User: A tryptophan sits in a helix of my target, a DUF4259 domain-containing protein from Actinomycetes, at a site made of helices and loops. What happens as a nanobody against that site is edited?

The target sequence is: MGTWGPGNFDDDTVADGLSAITDDLIAKIAEVFADEDDDTELQPDEWGGSMAPAWLEILTDIASAGRVGATFPSRSTLEEWRDRYVRVWDEYIDELEPDDDYRIERRQVIVSTFDRAVSLARERES

The starting nanobody is: EVQLVESGGGLVQAGGSLRLSCVASGIKLSITETAWYRQPPGNERDWVATIKGKKTYYADSVKGRFTVSRDNAKNTLYLQMNSLEPEDTATYYCWDKLFDIWGQGTLVTVSS

Expert: All structures here are computed, and every verdict on binding comes from a prediction about the interface, not a measurement. Each design is compared with the parent sequence, the best so far. Numbering runs sequentially along each chain, not by an antibody scheme.

User: In the binder's CDR3, Lys97 makes a salt bridge with target Glu80, rests against Ser76, and forms backbone hydrogen bonds to Ser74 and Thr77. What does leucine in place of Lys97 do?

Expert: The design is predicted to bind far worse. The backbone bonds survive, but the salt bridge and Ser76 contact go. An uncharged, greasy side chain probably suits this polar, acidic patch poorly.

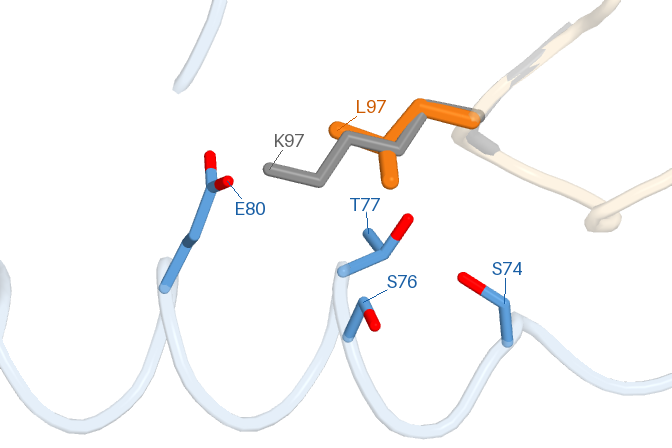
Leucine (orange) in place of Lys97 (gray), with target Ser74, Ser76, Thr77 and Glu80 in blue. Throughout, dashed lines are the polar contacts of just the one model drawn; the text counts only contacts that most of the models share.

User: Binder Lys55, in CDR2, forms a salt bridge with target Asp37. How about histidine in place of Lys55?

Expert: That ranks better and becomes the parent sequence. Histidine hydrogen-bonds to Asp37 and lies against both it and Glu36. The ring seems to fit this target loop more closely than a flexible lysine while still offering a polar partner.

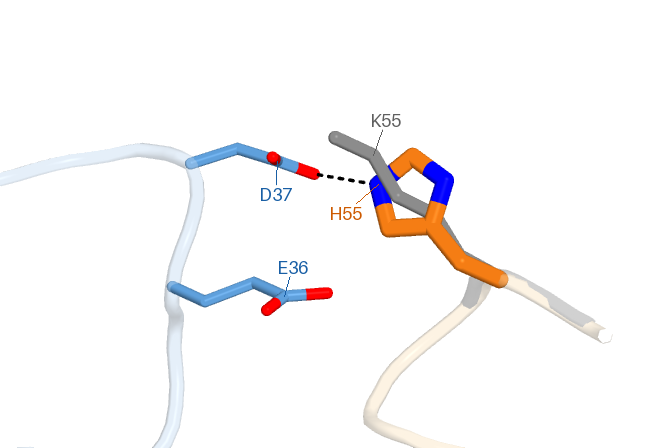
Histidine in place of Lys55, with target Glu36 and Asp37.

User: Binder Leu98, in CDR3, nestles against target Ile26, Ala30 and Trp81, and its backbone bonds to that of Ser74. What about phenylalanine in place of Leu98?

Expert: It comes out far behind in the prediction, and the nanobody has no reliable placement. The hydrophobic hollow by Trp81 may be too tight for a rigid ring.

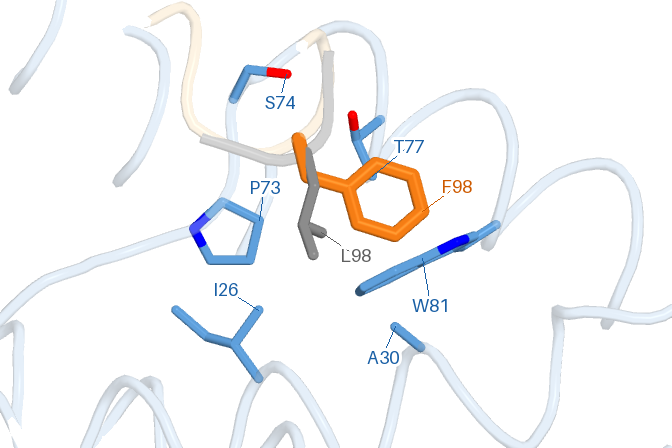
Phenylalanine in place of Leu98, with target Ile26, Ala30, Ser74 and Trp81.

User: Next door, binder Phe99 lies against target Asp23 and Ile26. And with leucine in place of Phe99?

Expert: The ranking hardly changes, so the parent sequence stays. Leucine keeps the Ile26 contact and loses Asp23, which suggests that a nonpolar ring gains little from touching that carboxylate.

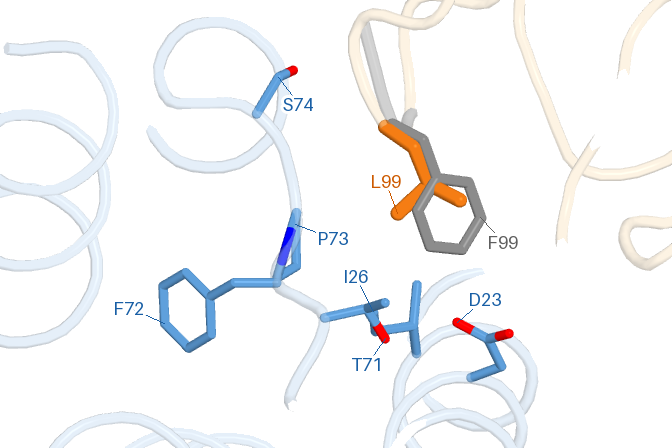
Leucine in place of Phe99, with target Asp23 and Ile26.

User: Binder Lys54, in CDR2, only grazes target Asp37. What follows from phenylalanine in place of Lys54?

Expert: Predicted binding is far worse. The phenylalanine finds no lasting contact with the target. Losing so faint a touch does not explain the drop, though positive charge near the acidic loop may matter.

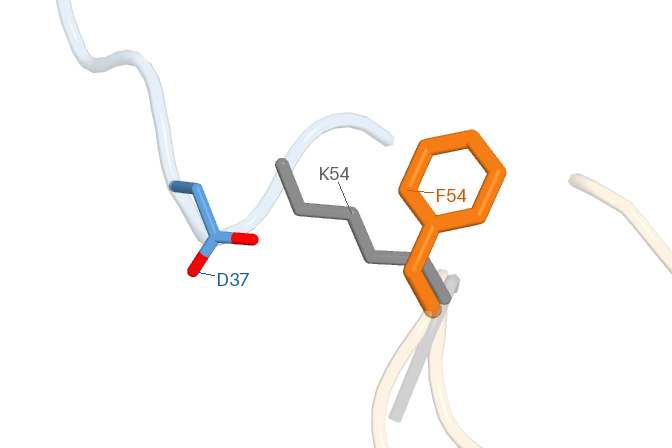
Phenylalanine in place of Lys54, with target Asp37.

User: In the parent sequence, Ile31 of CDR1 sits against target Ala27, Ala30, Glu31 and Ala34. How does leucine in place of Ile31 fare?

Expert: It comes out about level in the prediction and is not kept. Leucine holds the same helix face apart from Ala34, while binder Lys28 loses its salt bridge to Glu31 and Leu98 leaves Ala30. A similar aliphatic side chain apparently covers the small alanines adequately.

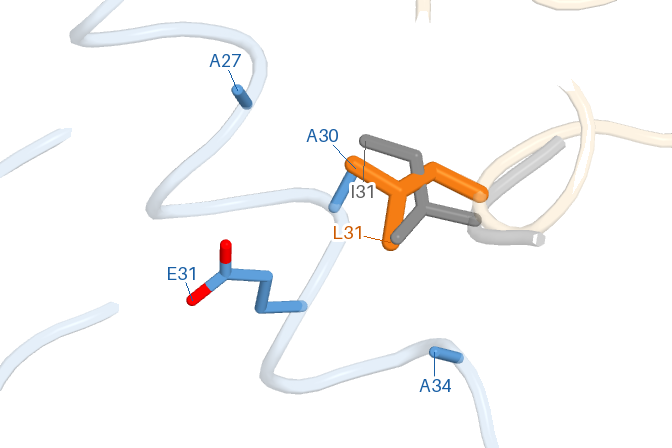
Leucine in place of Ile31, with target Ala27, Ala30, Glu31 and Ala34.

User: Take that CDR1 salt bridge between binder Lys28 and target Glu31. What happens with histidine in place of Lys28?

Expert: This design ranks worse. Histidine, shorter and mostly neutral, makes no stable target contact. The lost charge pair is a plausible cause, though the previous design loses it without a clear cost.

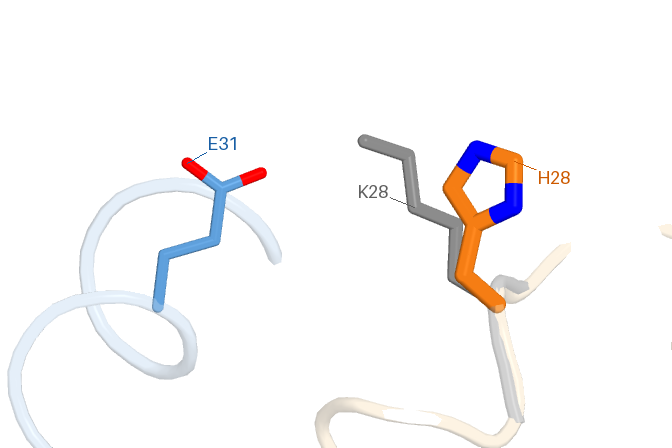
Histidine in place of Lys28, with target Glu31.

User: Binder Lys52, in CDR2, leans on target Glu36 and forms salt bridges with it and Glu80. What about glutamate in place of Lys52?

Expert: The nanobody is predicted to bind far worse. Glutamate still touches Glu36, but now negative charge faces negative charge and the salt bridges are gone. Binder Ile31 also leaves target Glu31, and binder Glu33 is no longer near Glu80. Trading attraction for repulsion is the likely cause.

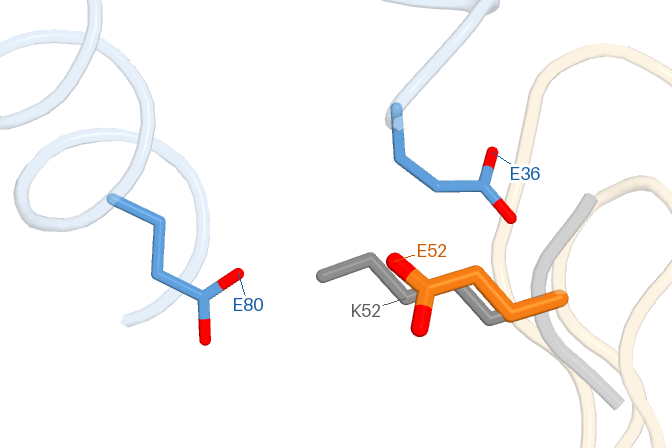
Glutamate in place of Lys52, with target Glu36 and Glu80.

User: Binder Asp100, in CDR3, just brushes target Ser74. Does asparagine in place of Asp100 matter?

Expert: It ranks about the same, leaving the parent sequence as it is. Asparagine lightly touches Ser74 and Glu125. The charge at this peripheral position seems to count for little.

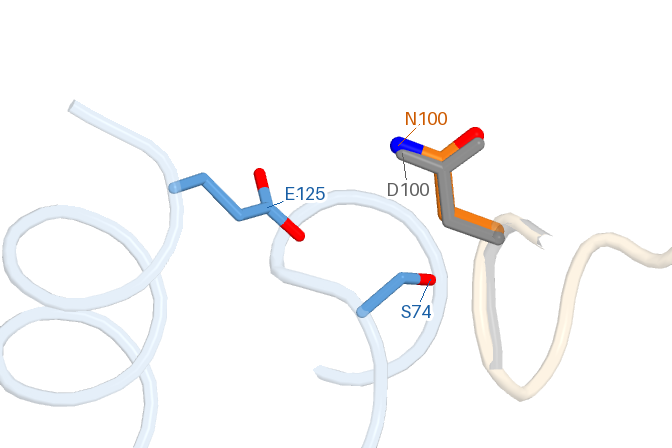
Asparagine in place of Asp100, with target Ser74 and Glu125.

User: And tyrosine in place of Asp100, from the same light touch on Ser74?

Expert: That falls far behind in the prediction. Tyrosine settles against target Ser74 and Glu125 and hydrogen-bonds to Ser76, while binder Leu98 loses Ala30. The contacts do not account for so large a fall, although the bulky ring might strain CDR3.

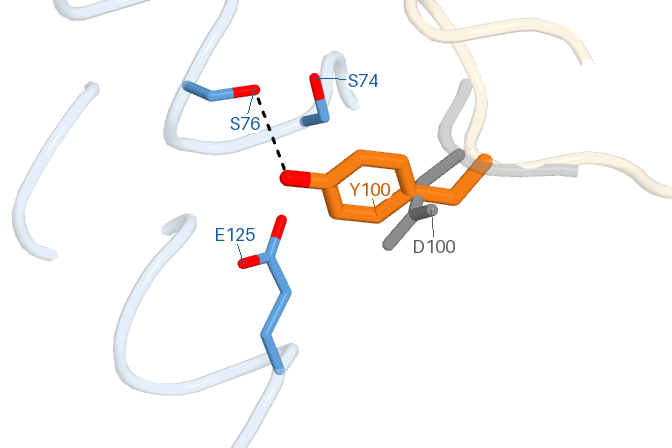
Tyrosine in place of Asp100, with target Ser74, Ser76 and Glu125.

User: Back at the binder residue facing target Ile26, Ala30 and Trp81, what does tyrosine in place of Leu98 give?

Expert: A design that ranks far worse, with no dependable bound arrangement. As with phenylalanine, the ring is probably too large, and it also brings a hydroxyl to a nonpolar hollow.

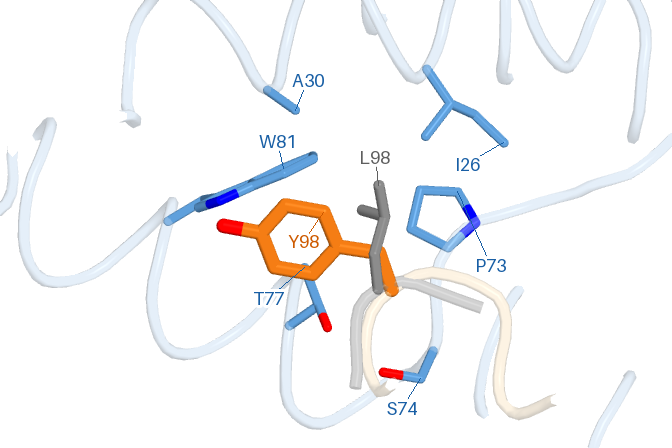
Tyrosine in place of Leu98, with target Ile26, Ala30, Ser74 and Trp81.

User: Binder Lys97 still pairs with target Glu80 and contacts Ser74, Ser76 and Thr77. How about histidine in place of Lys97?

Expert: It is predicted to bind worse. Histidine keeps the backbone bonds, hydrogen-bonds to Ser76 and rests against Ser76 and Thr77, but makes no salt bridge. Those polar contacts may explain why it suffers less than leucine, without making up for the charge.

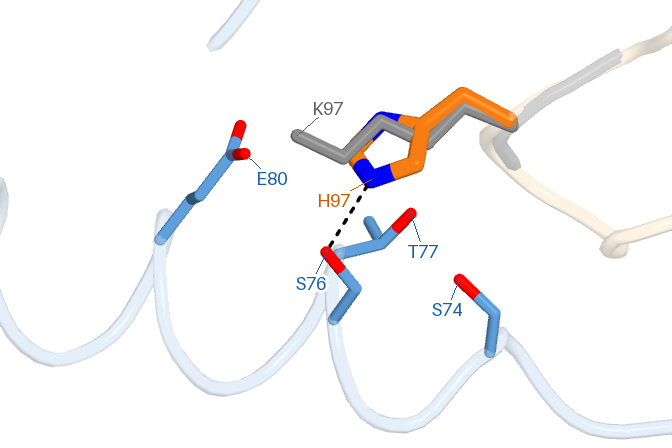
Histidine in place of Lys97, with target Ser74, Ser76, Thr77 and Glu80.

User: What of tyrosine in place of Lys97, at that same contact with Glu80 and its neighbours?

Expert: The prediction puts it far behind and cannot place the nanobody with confidence. Tyrosine is bulky and uncharged. Every replacement tried here gives up lysine's charge and reach, which points to the Glu80 pairing as important.

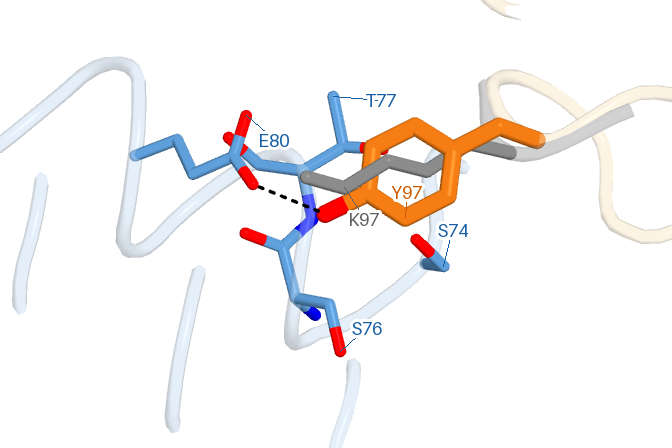
Tyrosine in place of Lys97, with target Ser74, Ser76, Thr77 and Glu80.

User: Binder Ile31 covers target Ala27, Ala30, Glu31 and Ala34. What would lysine in place of Ile31 do?

Expert: It ranks far worse, and no trustworthy complex emerges. Despite the nearby Glu31, this helix face is largely alanine, so a charged group probably pays for shedding water and gains little back.

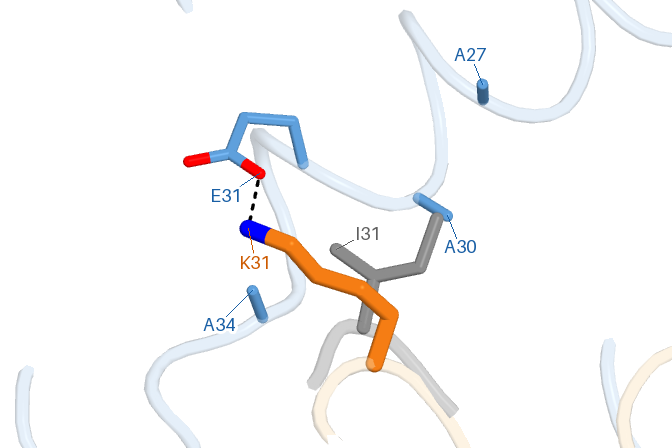
Lysine in place of Ile31, with target Ala27, Ala30, Glu31 and Ala34.

User: And proline in place of Ile31, against that same stretch of helix?

Expert: Binding is predicted to be far worse. Proline touches only Ala30 and Ala34. Binder Lys28 loses its salt bridge, and Leu98 leaves Ala30 while gaining a backbone hydrogen bond to Ser74. Leucine here shares those side losses at no clear cost, so proline's short reach or constrained backbone is the likelier culprit.

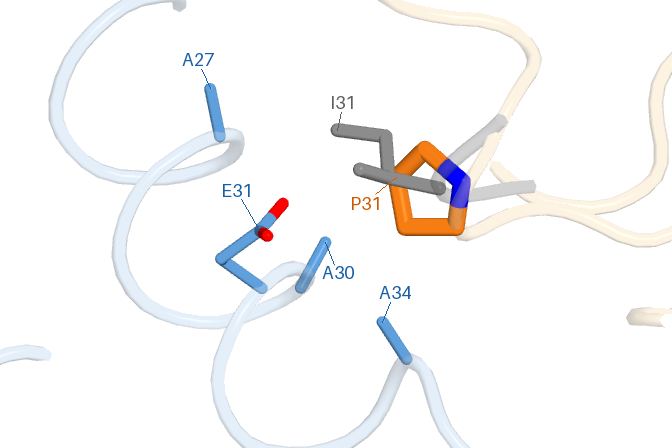
Proline in place of Ile31, with target Ala27, Ala30, Glu31 and Ala34.

User: Binder His55 lies against target Glu36 and Asp37 and hydrogen-bonds to the latter. What about glutamine in place of His55?

Expert: The design comes out behind in the prediction. Glutamine only skims Asp37, and binder Ile31 loses target Glu31. Polarity alone seems insufficient, and the ring's shape probably helps hold the hydrogen bond in position.

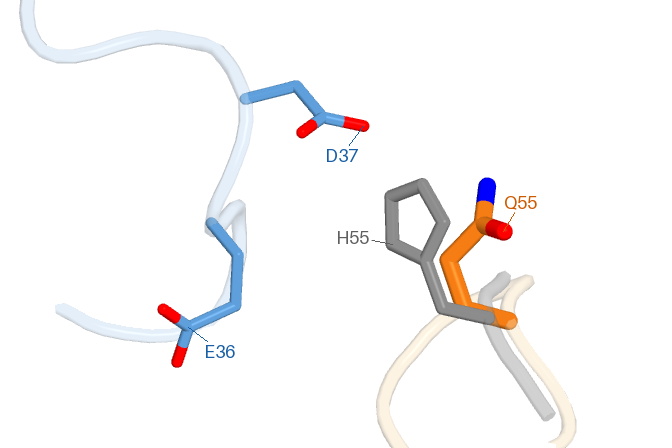
Glutamine in place of His55, with target Glu36 and Asp37.

User: Binder Phe99 still touches target Asp23 and Ile26. How does tyrosine in place of Phe99 do?

Expert: It is predicted to bind better and takes over as the parent sequence. Tyrosine keeps the Ile26 contact and hydrogen-bonds to Asp23, although binder Leu98 loses Ala30. The hydroxyl likely gives the carboxylate a partner that neither phenylalanine nor leucine can supply.

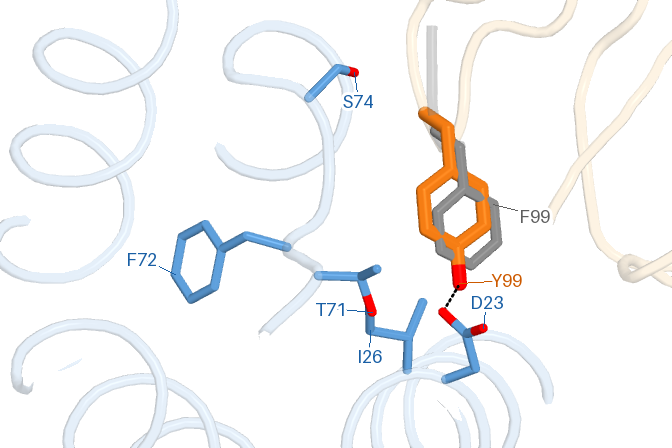
Tyrosine in place of Phe99, with target Asp23 and Ile26.

User: With Tyr99 beside it, binder Leu98 touches target Ile26 and Trp81 and keeps its backbone bond to Ser74. What does phenylalanine in place of Leu98 do now?

Expert: It again ranks far worse, with no convincing placement on the target. The new neighbour apparently makes no more room for a ring.

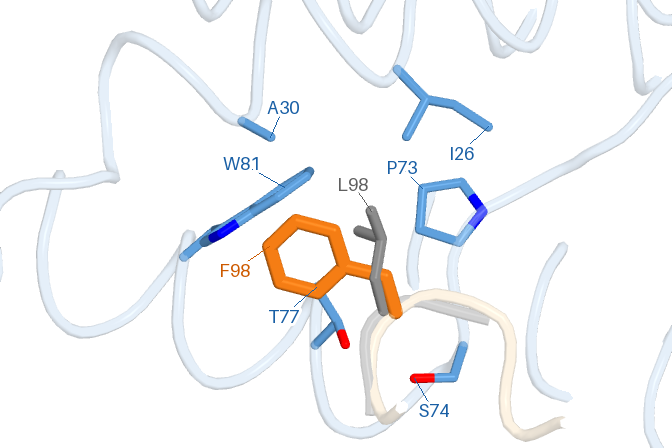
Phenylalanine in place of Leu98, with target Ile26, Ala30, Ser74 and Trp81.

User: And isoleucine in place of Leu98, starting from those same contacts with Ile26, Trp81 and Ser74?

Expert: The prediction is essentially unchanged, and the edit is not carried forward. Isoleucine loses the close fit with Ile26 and Trp81 but keeps the backbone pairing with Ser74 and adds further hydrogen bonding there. Binder Ile31 also gains contact with Ala34. These gains may offset the loss, and a leucine-sized side chain presumably avoids crowding.

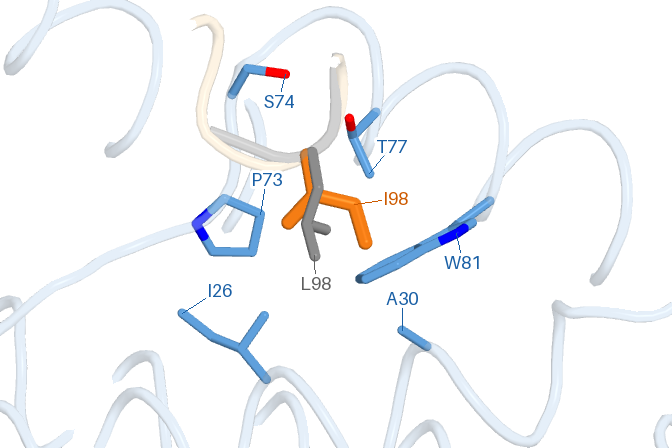
Isoleucine in place of Leu98, with target Ile26, Ala30, Ser74 and Trp81.

User: Which design is best overall?

Expert: The one with histidine in place of Lys55 and tyrosine in place of Phe99. It ranks far better than the starting nanobody, and its interface is predicted with confidence.

Its sequence is: EVQLVESGGGLVQAGGSLRLSCVASGIKLSITETAWYRQPPGNERDWVATIKGKHTYYADSVKGRFTVSRDNAKNTLYLQMNSLEPEDTATYYCWDKLYDIWGQGTLVTVSS

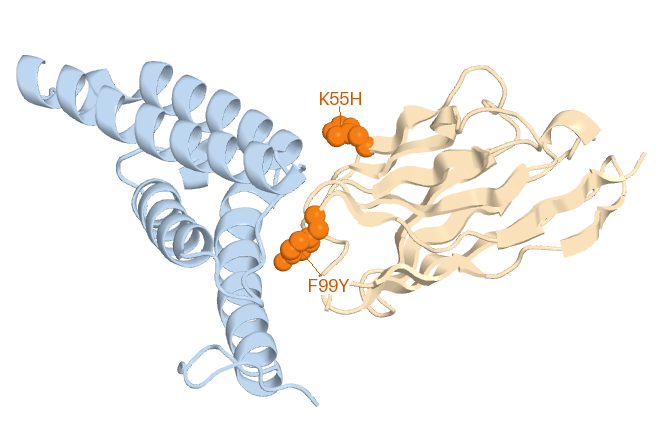
The whole final complex, with the target pale blue, the binder pale orange, and the changed side chains, His55 and Tyr99, as orange spheres.

User: What does this target want from a binder?

Expert: The predictions favor positive charge toward its acidic residues: binder Lys97 for target Glu80, Lys52 for Glu36 and Glu80, and Lys28 for Glu31. They also favor keeping Lys54, though its contacts do not show why. At target Asp37 and Asp23, they prefer rings that can hydrogen-bond, supplied by binder His55 and Tyr99.

For the nonpolar surfaces, they favor medium aliphatic side chains. Isoleucine or leucine suits binder position 31, over target Ala27 and Ala30. Either also suits position 98, where leucine meets target Ile26 and Trp81 and the CDR3 backbone bonds to Ser74. Binder position 100 accepts a small polar residue, aspartate or asparagine.

The predictions argue against aromatic rings at binder position 98, tyrosine at 100, phenylalanine at 54, lysine or proline at 31, negative charge at 52, and giving up the lysine at 97.